Designing a nanobody against a Myroides adenylyltransferase/cytidyltransferase family protein

Target sequence: MKTGITFIAFDHLHAGYISMLEEAKSQCDYLIVGLQTNPNNKKDYKVLTPKSLVERYIQLNACKYVDEIVPYITDQDLEDIMCSFNIDVRIIGEEYKGKNFTAKSYCLKKGIEIYYNKR

Starting nanobody, numbered sequentially along its chain: QVQLVESGGGLVQVGGSLRLSCVVSGSDVTFYTFGWYRQAPGKRREMVADINWLGLTNYAGSVKGRFTISRDNAKKTSYLQMNNVKPEDTGVYYCRLKLGGEYWGQGTQVTVSS

Backbone model:
Amino acid sequence: MKTGITFIAFDHLHAGYISMLEEAKSQCDYLIVGLQTNPNNKKDYKVLTPKSLVERYIQLNACKYVDEIVPYITDQDLEDIMCSFNIDVRIIGEEYKGKNFTAKSYCLKKGIEIYYNKR
Amino acid sequence: QVQLVESGGGLVQVGGSLRLSCVVSGSDVTFYTFGWYRQAPGKRREMVADINWLGLTNYAGSVKGRFTISRDNAKKTSYLQMNNVKPEDTGVYYCRLKLGGEYWGQGTQVTVSS
């Protein structure tokens, strides 16, 4: 079983996110999605309420491409998740190709495939 | 390393109650998603109930109003309270965990006698 993971922050699961998740699922047998529970803390955005988290979870869980949803808040939480699970492929947006991103060095060190999602 | 241990199965009379438990070991992570499934002889394994790390629950139509799933994060345990049991509730009950993949317990037998 090939396990993939992608990390997202969103307010509403619009078609662009669904297309991104479809492409992510095409790269693995089991897709884990890291859901950022408080995405506004770094840019002076308002803290999302628990209702917003529940609503975002429900939307994401209804997506047929998503096999598991896990919470994260910080870059350290993201790194902890990458270390805690047996991940075969990390999916991230193509805008990060040639750039650094959270847990990139961990992926390279452990031989985790990095897939740059074109959508 | 992640292990699931179900307990609480046994004989119960029609209309009676039984409480199943599933204990997770081998991980410090608390954002588990628990599910309870059952399999009667000659039938496919079917979902009974699940509960995610937000506490949101889902139930099979056949058990709504009779069964209650719950969790205790401090004890890393999921419970399935089975009330007003019926003969069709007989089967092997399995705990399923989602934690970076799917994990299954060995199952615990529930037998409803008239």
């Amino acid at each position: 079983m090939k396990t993939g993971i992608t990390f997202i922050a969103f307010d509403h699961l619009h078609a662009g996110y669904i297309s991104m998740l479809e492409e992510a699922k095409s790269q693995c047998d089991y897709l884990i999605v890291g859901l950022q529970t408080n995405p506004n803390n770094k840019k002076d955005y308002k803290v999302l309420t628990p209702k917003s988290l529940v609503e975002r979870y429900i939307q994401l869980n209804a997506c047929k491409y998503v096999d598991e949803i896990v919470p994260y808040i910080t870059d350290q939480d993201l790194e902890d998740i990458m270390c805690s699970f047996n991940i075969d492929v990390r999916i991230i947006g193509e805008e990060y190709k040639g750039k650094n991103f959270t847990a990139k060095s961990y992926c390279l060190k452990k031989g985790i495939e990095i897939y740059y999602n074109k959508r | 390393q992640v292990q699931l241990v179900e307990s609480g199965g046994g004989l119960v009379q029609v209309g009676g109650s039984l409480r199943l438990s599933c204990v997770v070991s081998g991980s410090d992570v608390t954002f588990y998603t628990f599910g309870w499934y059952r399999q009667a002889p000659g039938k496919r394994r079917e979902m009974v109930a699940d509960i995610n790390w937000l506490g949101l629950t889902n139930y099979a139509g056949s058990v709504k109003g009779r069964f209650t799933i719950s969790r205790d994060n401090a004890k890393k345990t999921s419970y399935l309270q089975m009330n007003n049991v019926k003969p069709e509730d007989t089967g092997v009950y399995y705990c399923r965990l989602k934690l970076g993949g799917e994990y299954w317990g060995q199952g615990t037998q529930v037998t409803v006698s008239s």

All structures and binding outcomes here come from computed predictions of the interface, not from measurements.

What happens when the nanobody takes the swaps Asn52Ser, Leu56Val and Leu99Ile? Predicted binding stays about level, so the starting design remains the reference. In CDR2, Ser52 rests against target Tyr57 as asparagine did, while Val56 trades target Val54 and Ile58 for that same tyrosine. In CDR3, Ile99 only grazes target Glu68 and Phe85, where leucine made a backbone hydrogen bond and a hydrophobic contact, respectively.

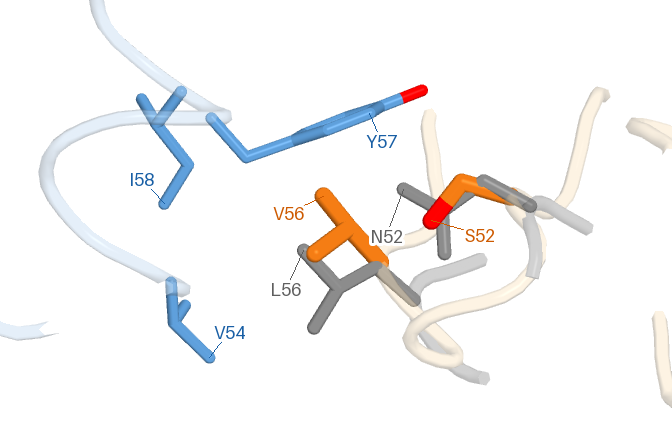
Leu56Val and Asn52Ser beside target Val54, Tyr57 and Ile58, with old side chains gray, new ones orange and target residues blue. The close-ups each come from a single predicted structure, whose polar contacts are dashed; the text goes by what most predictions agree on, which may be fewer bonds.

How does Leu54Arg fare together with Leu99Ile? The pair brings a large predicted loss, and no reliable binding arrangement emerges. The nanobody's Leu54 lay against Leu53, Val54 and Tyr57 on a target helix, a greasy patch that probably suits a charged side chain poorly. Ile99 was tolerated in the previous combination, which casts suspicion on the arginine.

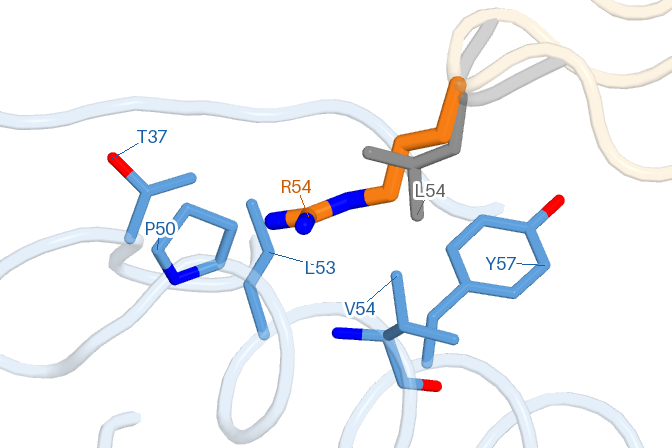
Leu54Arg near target Leu53, Val54 and Tyr57, with the variant laid onto the earlier design's pose.

And if the swaps are Leu54Ile and Gly100Asp? Predicted binding is far weaker, again without a dependable placement. Isoleucine keeps position 54 hydrophobic but branches closer to the backbone. The nanobody's Gly100 hydrogen-bonded through its backbone to target Glu68, so aspartate could add both crowding and charge repulsion. Either swap might be responsible.

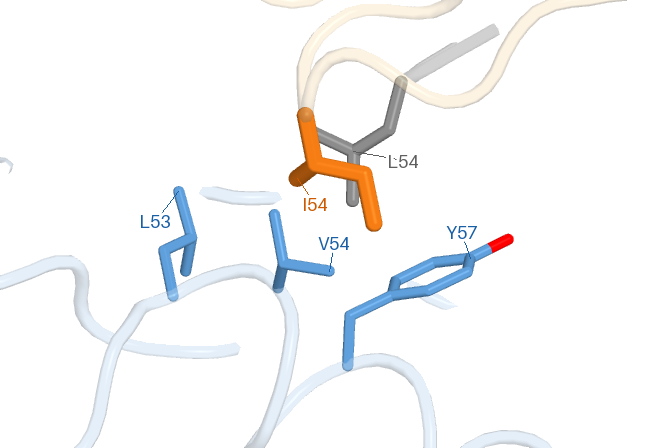
Leu54Ile beside target Leu53, Val54 and Tyr57.

What do Phe34Ile in CDR1 and Asn58Lys in CDR2 do? They are predicted to strengthen binding, and this design becomes the reference. Neither position touches the target consistently before or after, and the nanobody's Glu102 loosens its contact with target Tyr30. The contacts do not explain the gain.

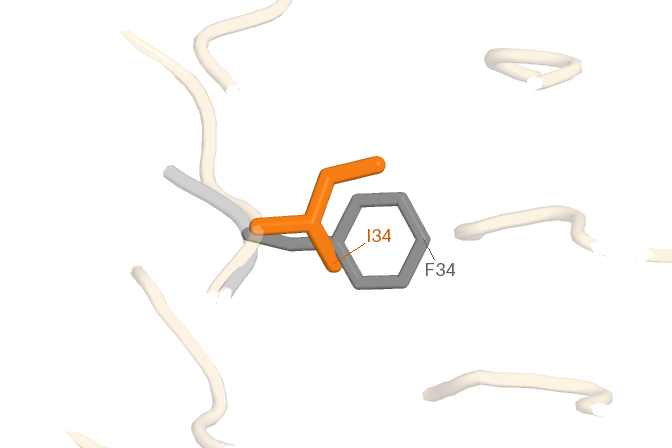
Phe34Ile, with no target residue close enough to be drawn.

Next come Leu56Arg and Lys98Val: how do they compare? They come out far behind in the prediction, which finds no convincing fit. The nanobody's Leu56 touched target Val54, while Lys98 lay along target Glu68 and hydrogen-bonded to the backbone of target Asp67. Valine has neither the reach nor the amino group for that job, though the new charge at 56 may also contribute.

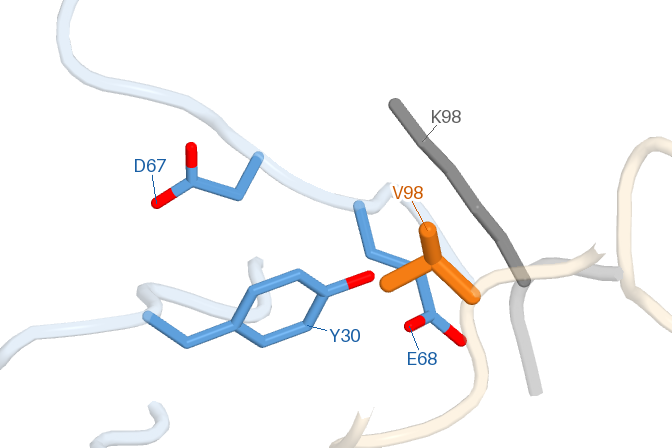
Lys98Val near target Tyr30, Asp67 and Glu68, with the variant laid onto the earlier design's pose.

What does Phe31Arg do by itself? It is predicted to diminish binding sharply. This CDR1 phenylalanine covered target Val70, Pro71 and Phe85. Arginine keeps Pro71, hydrogen-bonds to its backbone and forms a salt bridge with target Asp77, while the nanobody's Tyr32 takes up Val70 and Phe85. However, nanobody Asn52 leaves target Tyr57, and nanobody Gly101 loses its backbone bond to target Glu68. In this setting, the disruption elsewhere seems to outweigh the new polar links.

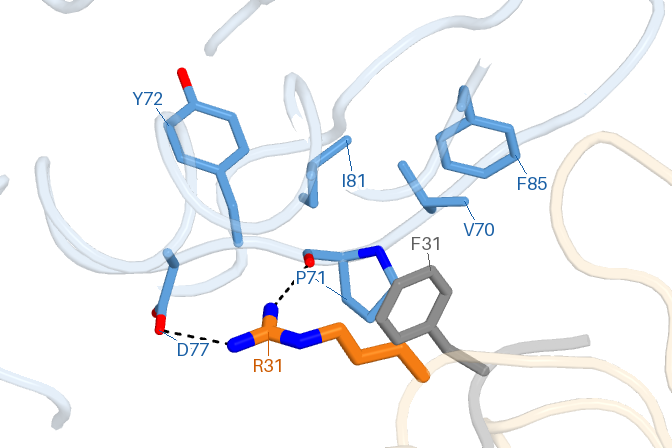
Phe31Arg among target Val70, Pro71, Asp77 and Phe85.

How does the trio Asn52Thr, Leu56Lys and Lys98Arg perform? The result is a large predicted loss. Arg98 gives up the bond to target Asp67, instead forming a salt bridge with target Glu68 and reaching target Val70 and Phe85. Thr52 merely brushes target Tyr57, and Lys56 leaves target Val54 for a faint touch on target Asn61. The whole nanobody shifts, and its Trp53 loses target Val70 and Ile69, including a hydrogen bond to the latter's backbone, which plausibly costs more than the salt bridge supplies.

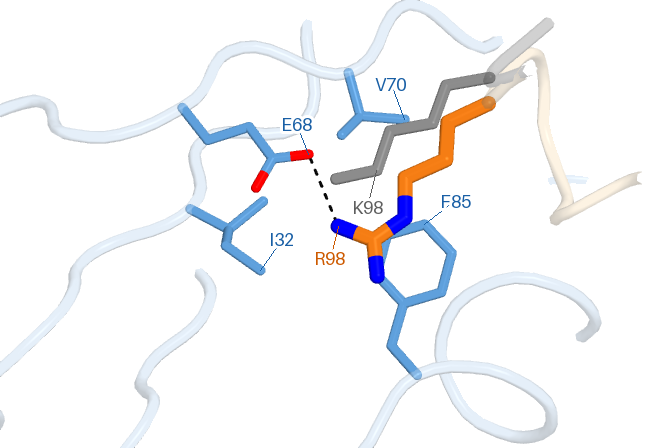
Lys98Arg near target Glu68, Val70 and Phe85, with the old binder laid onto the new pose.

What follows from Phe31Leu, Gly100Ile and Glu102Asp? Predicted binding is much weaker, and the nanobody cannot be placed with confidence. Leucine offers less surface for target Val70, Pro71 and Phe85, and position 102 was only skimming target Tyr30. Isoleucine adds bulk where the nanobody's backbone meets target Glu68, a possible cause that this round cannot isolate.

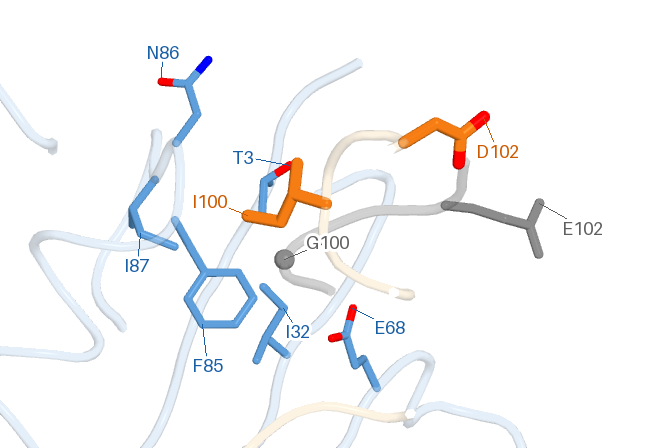
Gly100Ile and Glu102Asp near target Ile32, Glu68 and Phe85.

Where do Phe31Met and Glu102Phe leave the design? It comes out behind in the prediction. Met31 holds target Pro71 but releases target Val70 and Phe85, while Phe102 makes fuller contact with target Tyr30. The hydrophobic contact surrendered at 31 may matter more than that added at 102.

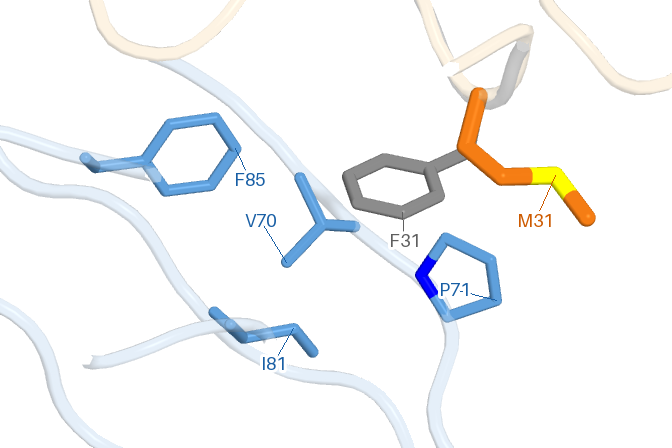
Phe31Met beside target Val70, Pro71 and Phe85.

What about Glu102Ile alone? This swap is predicted to boost binding and joins the reference. Glutamate scarcely met target Tyr30, whereas isoleucine settles against it. A nonpolar side chain probably suits the aromatic ring better, and it also removes a negative charge from a loop that binds target Glu68.

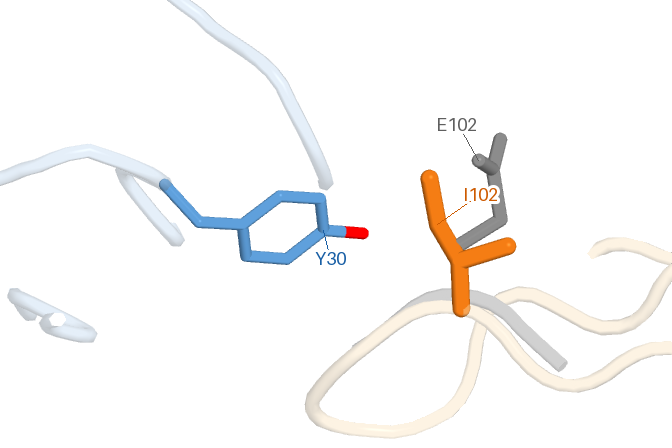
Glu102Ile beside target Tyr30.

What happens when Phe31Arg is combined with Gly55Glu and Leu99Phe? The prediction is essentially unchanged, and the reference stays. Arg31 again trades target Val70 and Phe85 for polar links to target Pro71 and Asp77, and also touches target Ile81. Phe99 keeps leucine's contact with target Phe85, adding target Ser84 and a backbone bond to target Glu68. Position 55 makes no lasting contact either way. The cost of arginine evidently depends on the surrounding sequence.

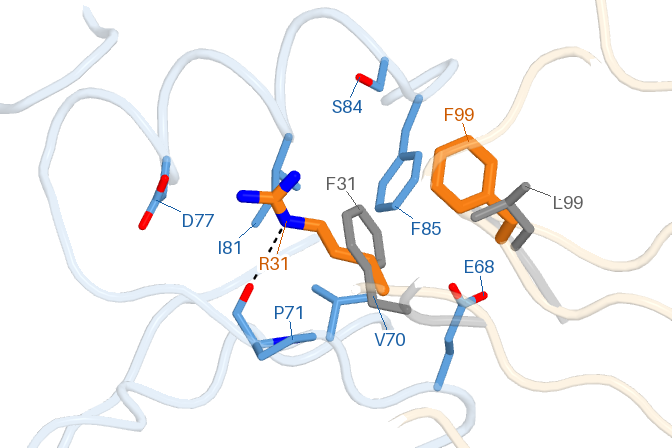
Phe31Arg and Leu99Phe near target Glu68, Pro71, Asp77 and Phe85.

How do Asn52Phe, Leu99Met and Gly100Ser turn out? They are predicted to weaken binding greatly, leaving no trustworthy complex. Phenylalanine cannot make the hydrogen bond that the reference's Asn52 forms with target Tyr57, and methionine alters the side chain facing target Phe85. All three replacements of nanobody Gly100 have now accompanied a large loss, suggesting little tolerance for a side chain there, although none was tested alone.

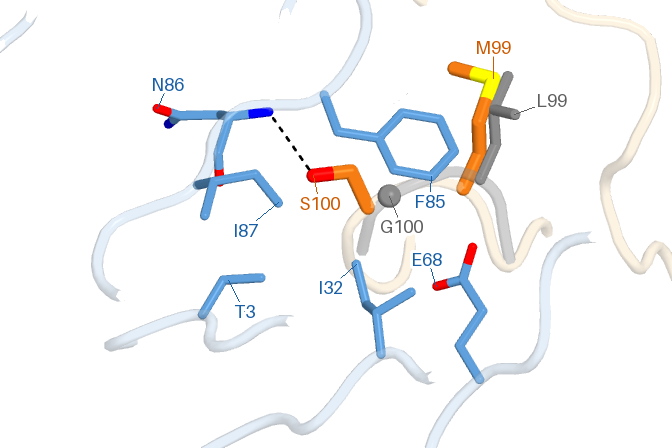
Gly100Ser and Leu99Met near target Ile32, Glu68 and Phe85.

What if Phe31Arg comes with Tyr32Ser and Leu54Phe? Predicted binding is stronger, and all three swaps enter the reference. Arg31 makes its links to target Pro71, Asp77 and Ile81, while position 32 has no persistent contact before or after. Phe54 covers target Leu53, Val54 and Tyr57 as leucine did, perhaps more fully with its broad ring.

Nearby, nanobody Trp53 gains target Thr37 but no longer leans on target Ile69, and nanobody Leu56 moves from target Val54 to Tyr57. Nanobody Leu99 regains its backbone bond to target Glu68. No single swap can claim the credit.

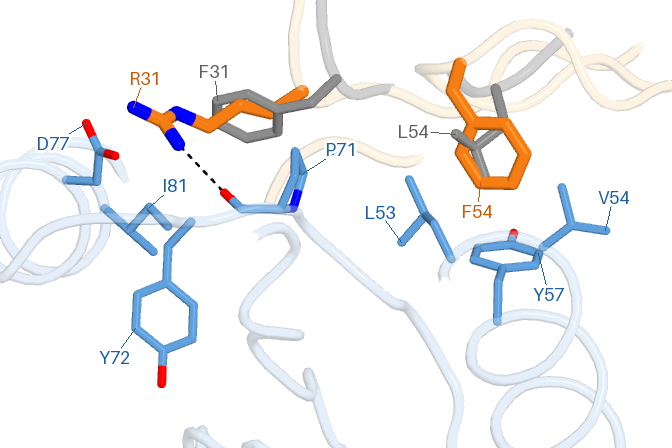
Phe31Arg and Leu54Phe near target Leu53, Val54, Tyr57, Pro71 and Asp77.

What is the effect of Asn52Asp with Leu56Ile? There is a predicted loss. Asp52 stays against target Tyr57 and adds a hydrogen bond to it, but Ile56 makes only glancing contact with that tyrosine and target Val54. Looser packing, or the cost of partly burying a charge, may outweigh the bond.

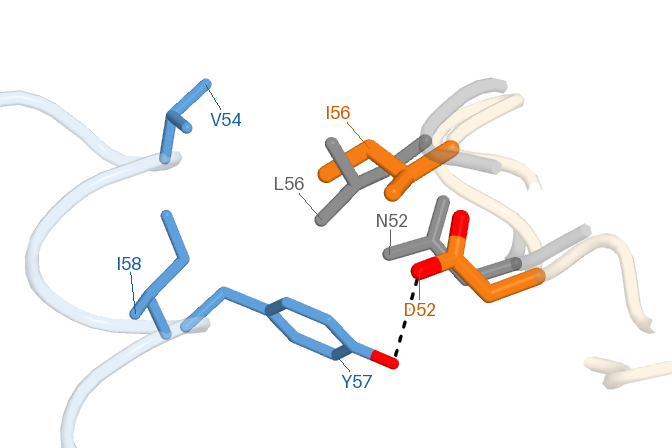
Asn52Asp and Leu56Ile beside target Val54, Tyr57 and Ile58.

How much do Arg31Asn and Gly101Met matter? Predicted binding hardly moves, so the reference is kept. Asn31 retains only its packing against target Pro71. Met101 loses glycine's backbone bond to target Glu68 and lightly brushes target Met1, Tyr30 and Glu68, while nanobody Leu56 picks up target Ile58. The salt bridge to target Asp77 appears dispensable in this combination.

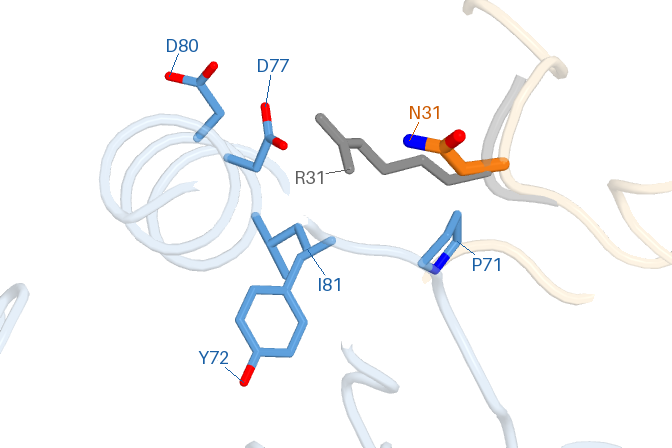
Arg31Asn near target Pro71, Asp77 and Ile81.

What comes of Asn52Ile, Leu56Pro and Ile102Phe? The design falls far behind in the prediction. Ile52 still meets target Tyr57 and Phe102 still meets target Tyr30, but Pro56 loses leucine's contact with target Tyr57. Proline may also distort CDR2, although its effect cannot be separated from the other swaps.

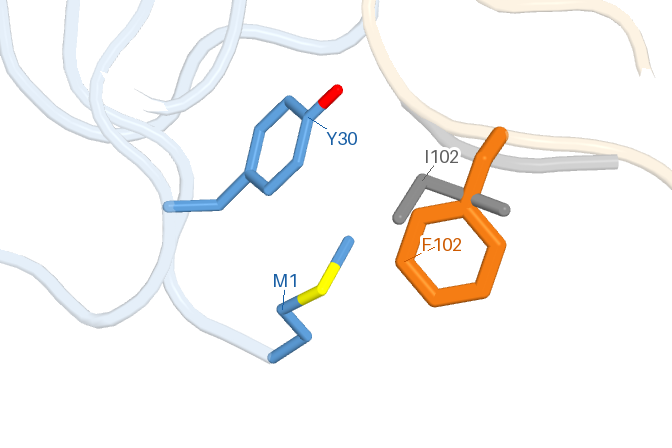
Ile102Phe beside target Met1 and Tyr30.

The best design overall carries Phe31Arg, Tyr32Ser, Phe34Ile, Leu54Phe, Asn58Lys and Glu102Ile. It shows a large predicted gain over the start, with a confidently modelled interface.

Its sequence is: QVQLVESGGGLVQVGGSLRLSCVVSGSDVTRSTIGWYRQAPGKRREMVADINWFGLTKYAGSVKGRFTISRDNAKKTSYLQMNNVKPEDTGVYYCRLKLGGIYWGQGTQVTVSS

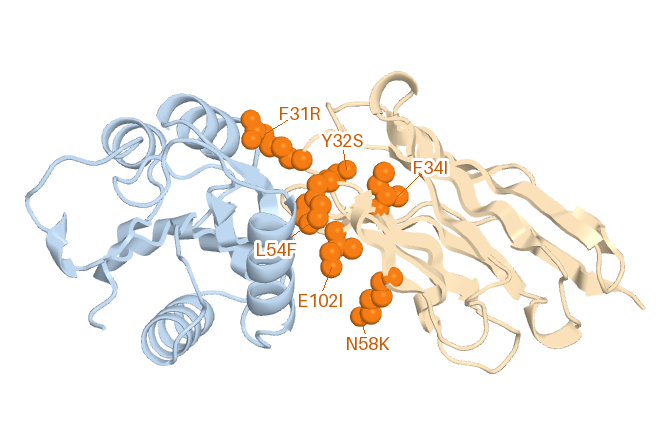
The whole final complex, with the target pale blue, the binder pale orange and side chains that differ from the start as orange spheres.

The predictions favor hydrophobic cover for the target helix bearing Leu53, Val54 and Tyr57: phenylalanine or leucine at nanobody position 54, leucine at 56, and a small, neutral, polar residue at 52. Nanobody Trp53, never swapped, spans target Tyr57, Val70 and Pro71 and bonds to the backbone of target Ile69. In CDR3, they favor Lys98 reaching target Asp67, leucine or phenylalanine at 99 against target Phe85, Gly100 with its backbone against target Glu68, and isoleucine at 102 against target Tyr30. Nanobody position 31 should contact target Pro71, with arginine suitable only in some sequence settings.

Designs fared poorly in the predictions when they replaced the nanobody's Lys98 or Gly100, or put arginine or isoleucine at 54, a bulky hydrophobe at 52, or a positive charge or proline at 56. These warnings all come from combined swaps, so they are tentative. A new salt bridge is also a poor bargain in these models if it displaces existing packing and backbone bonds.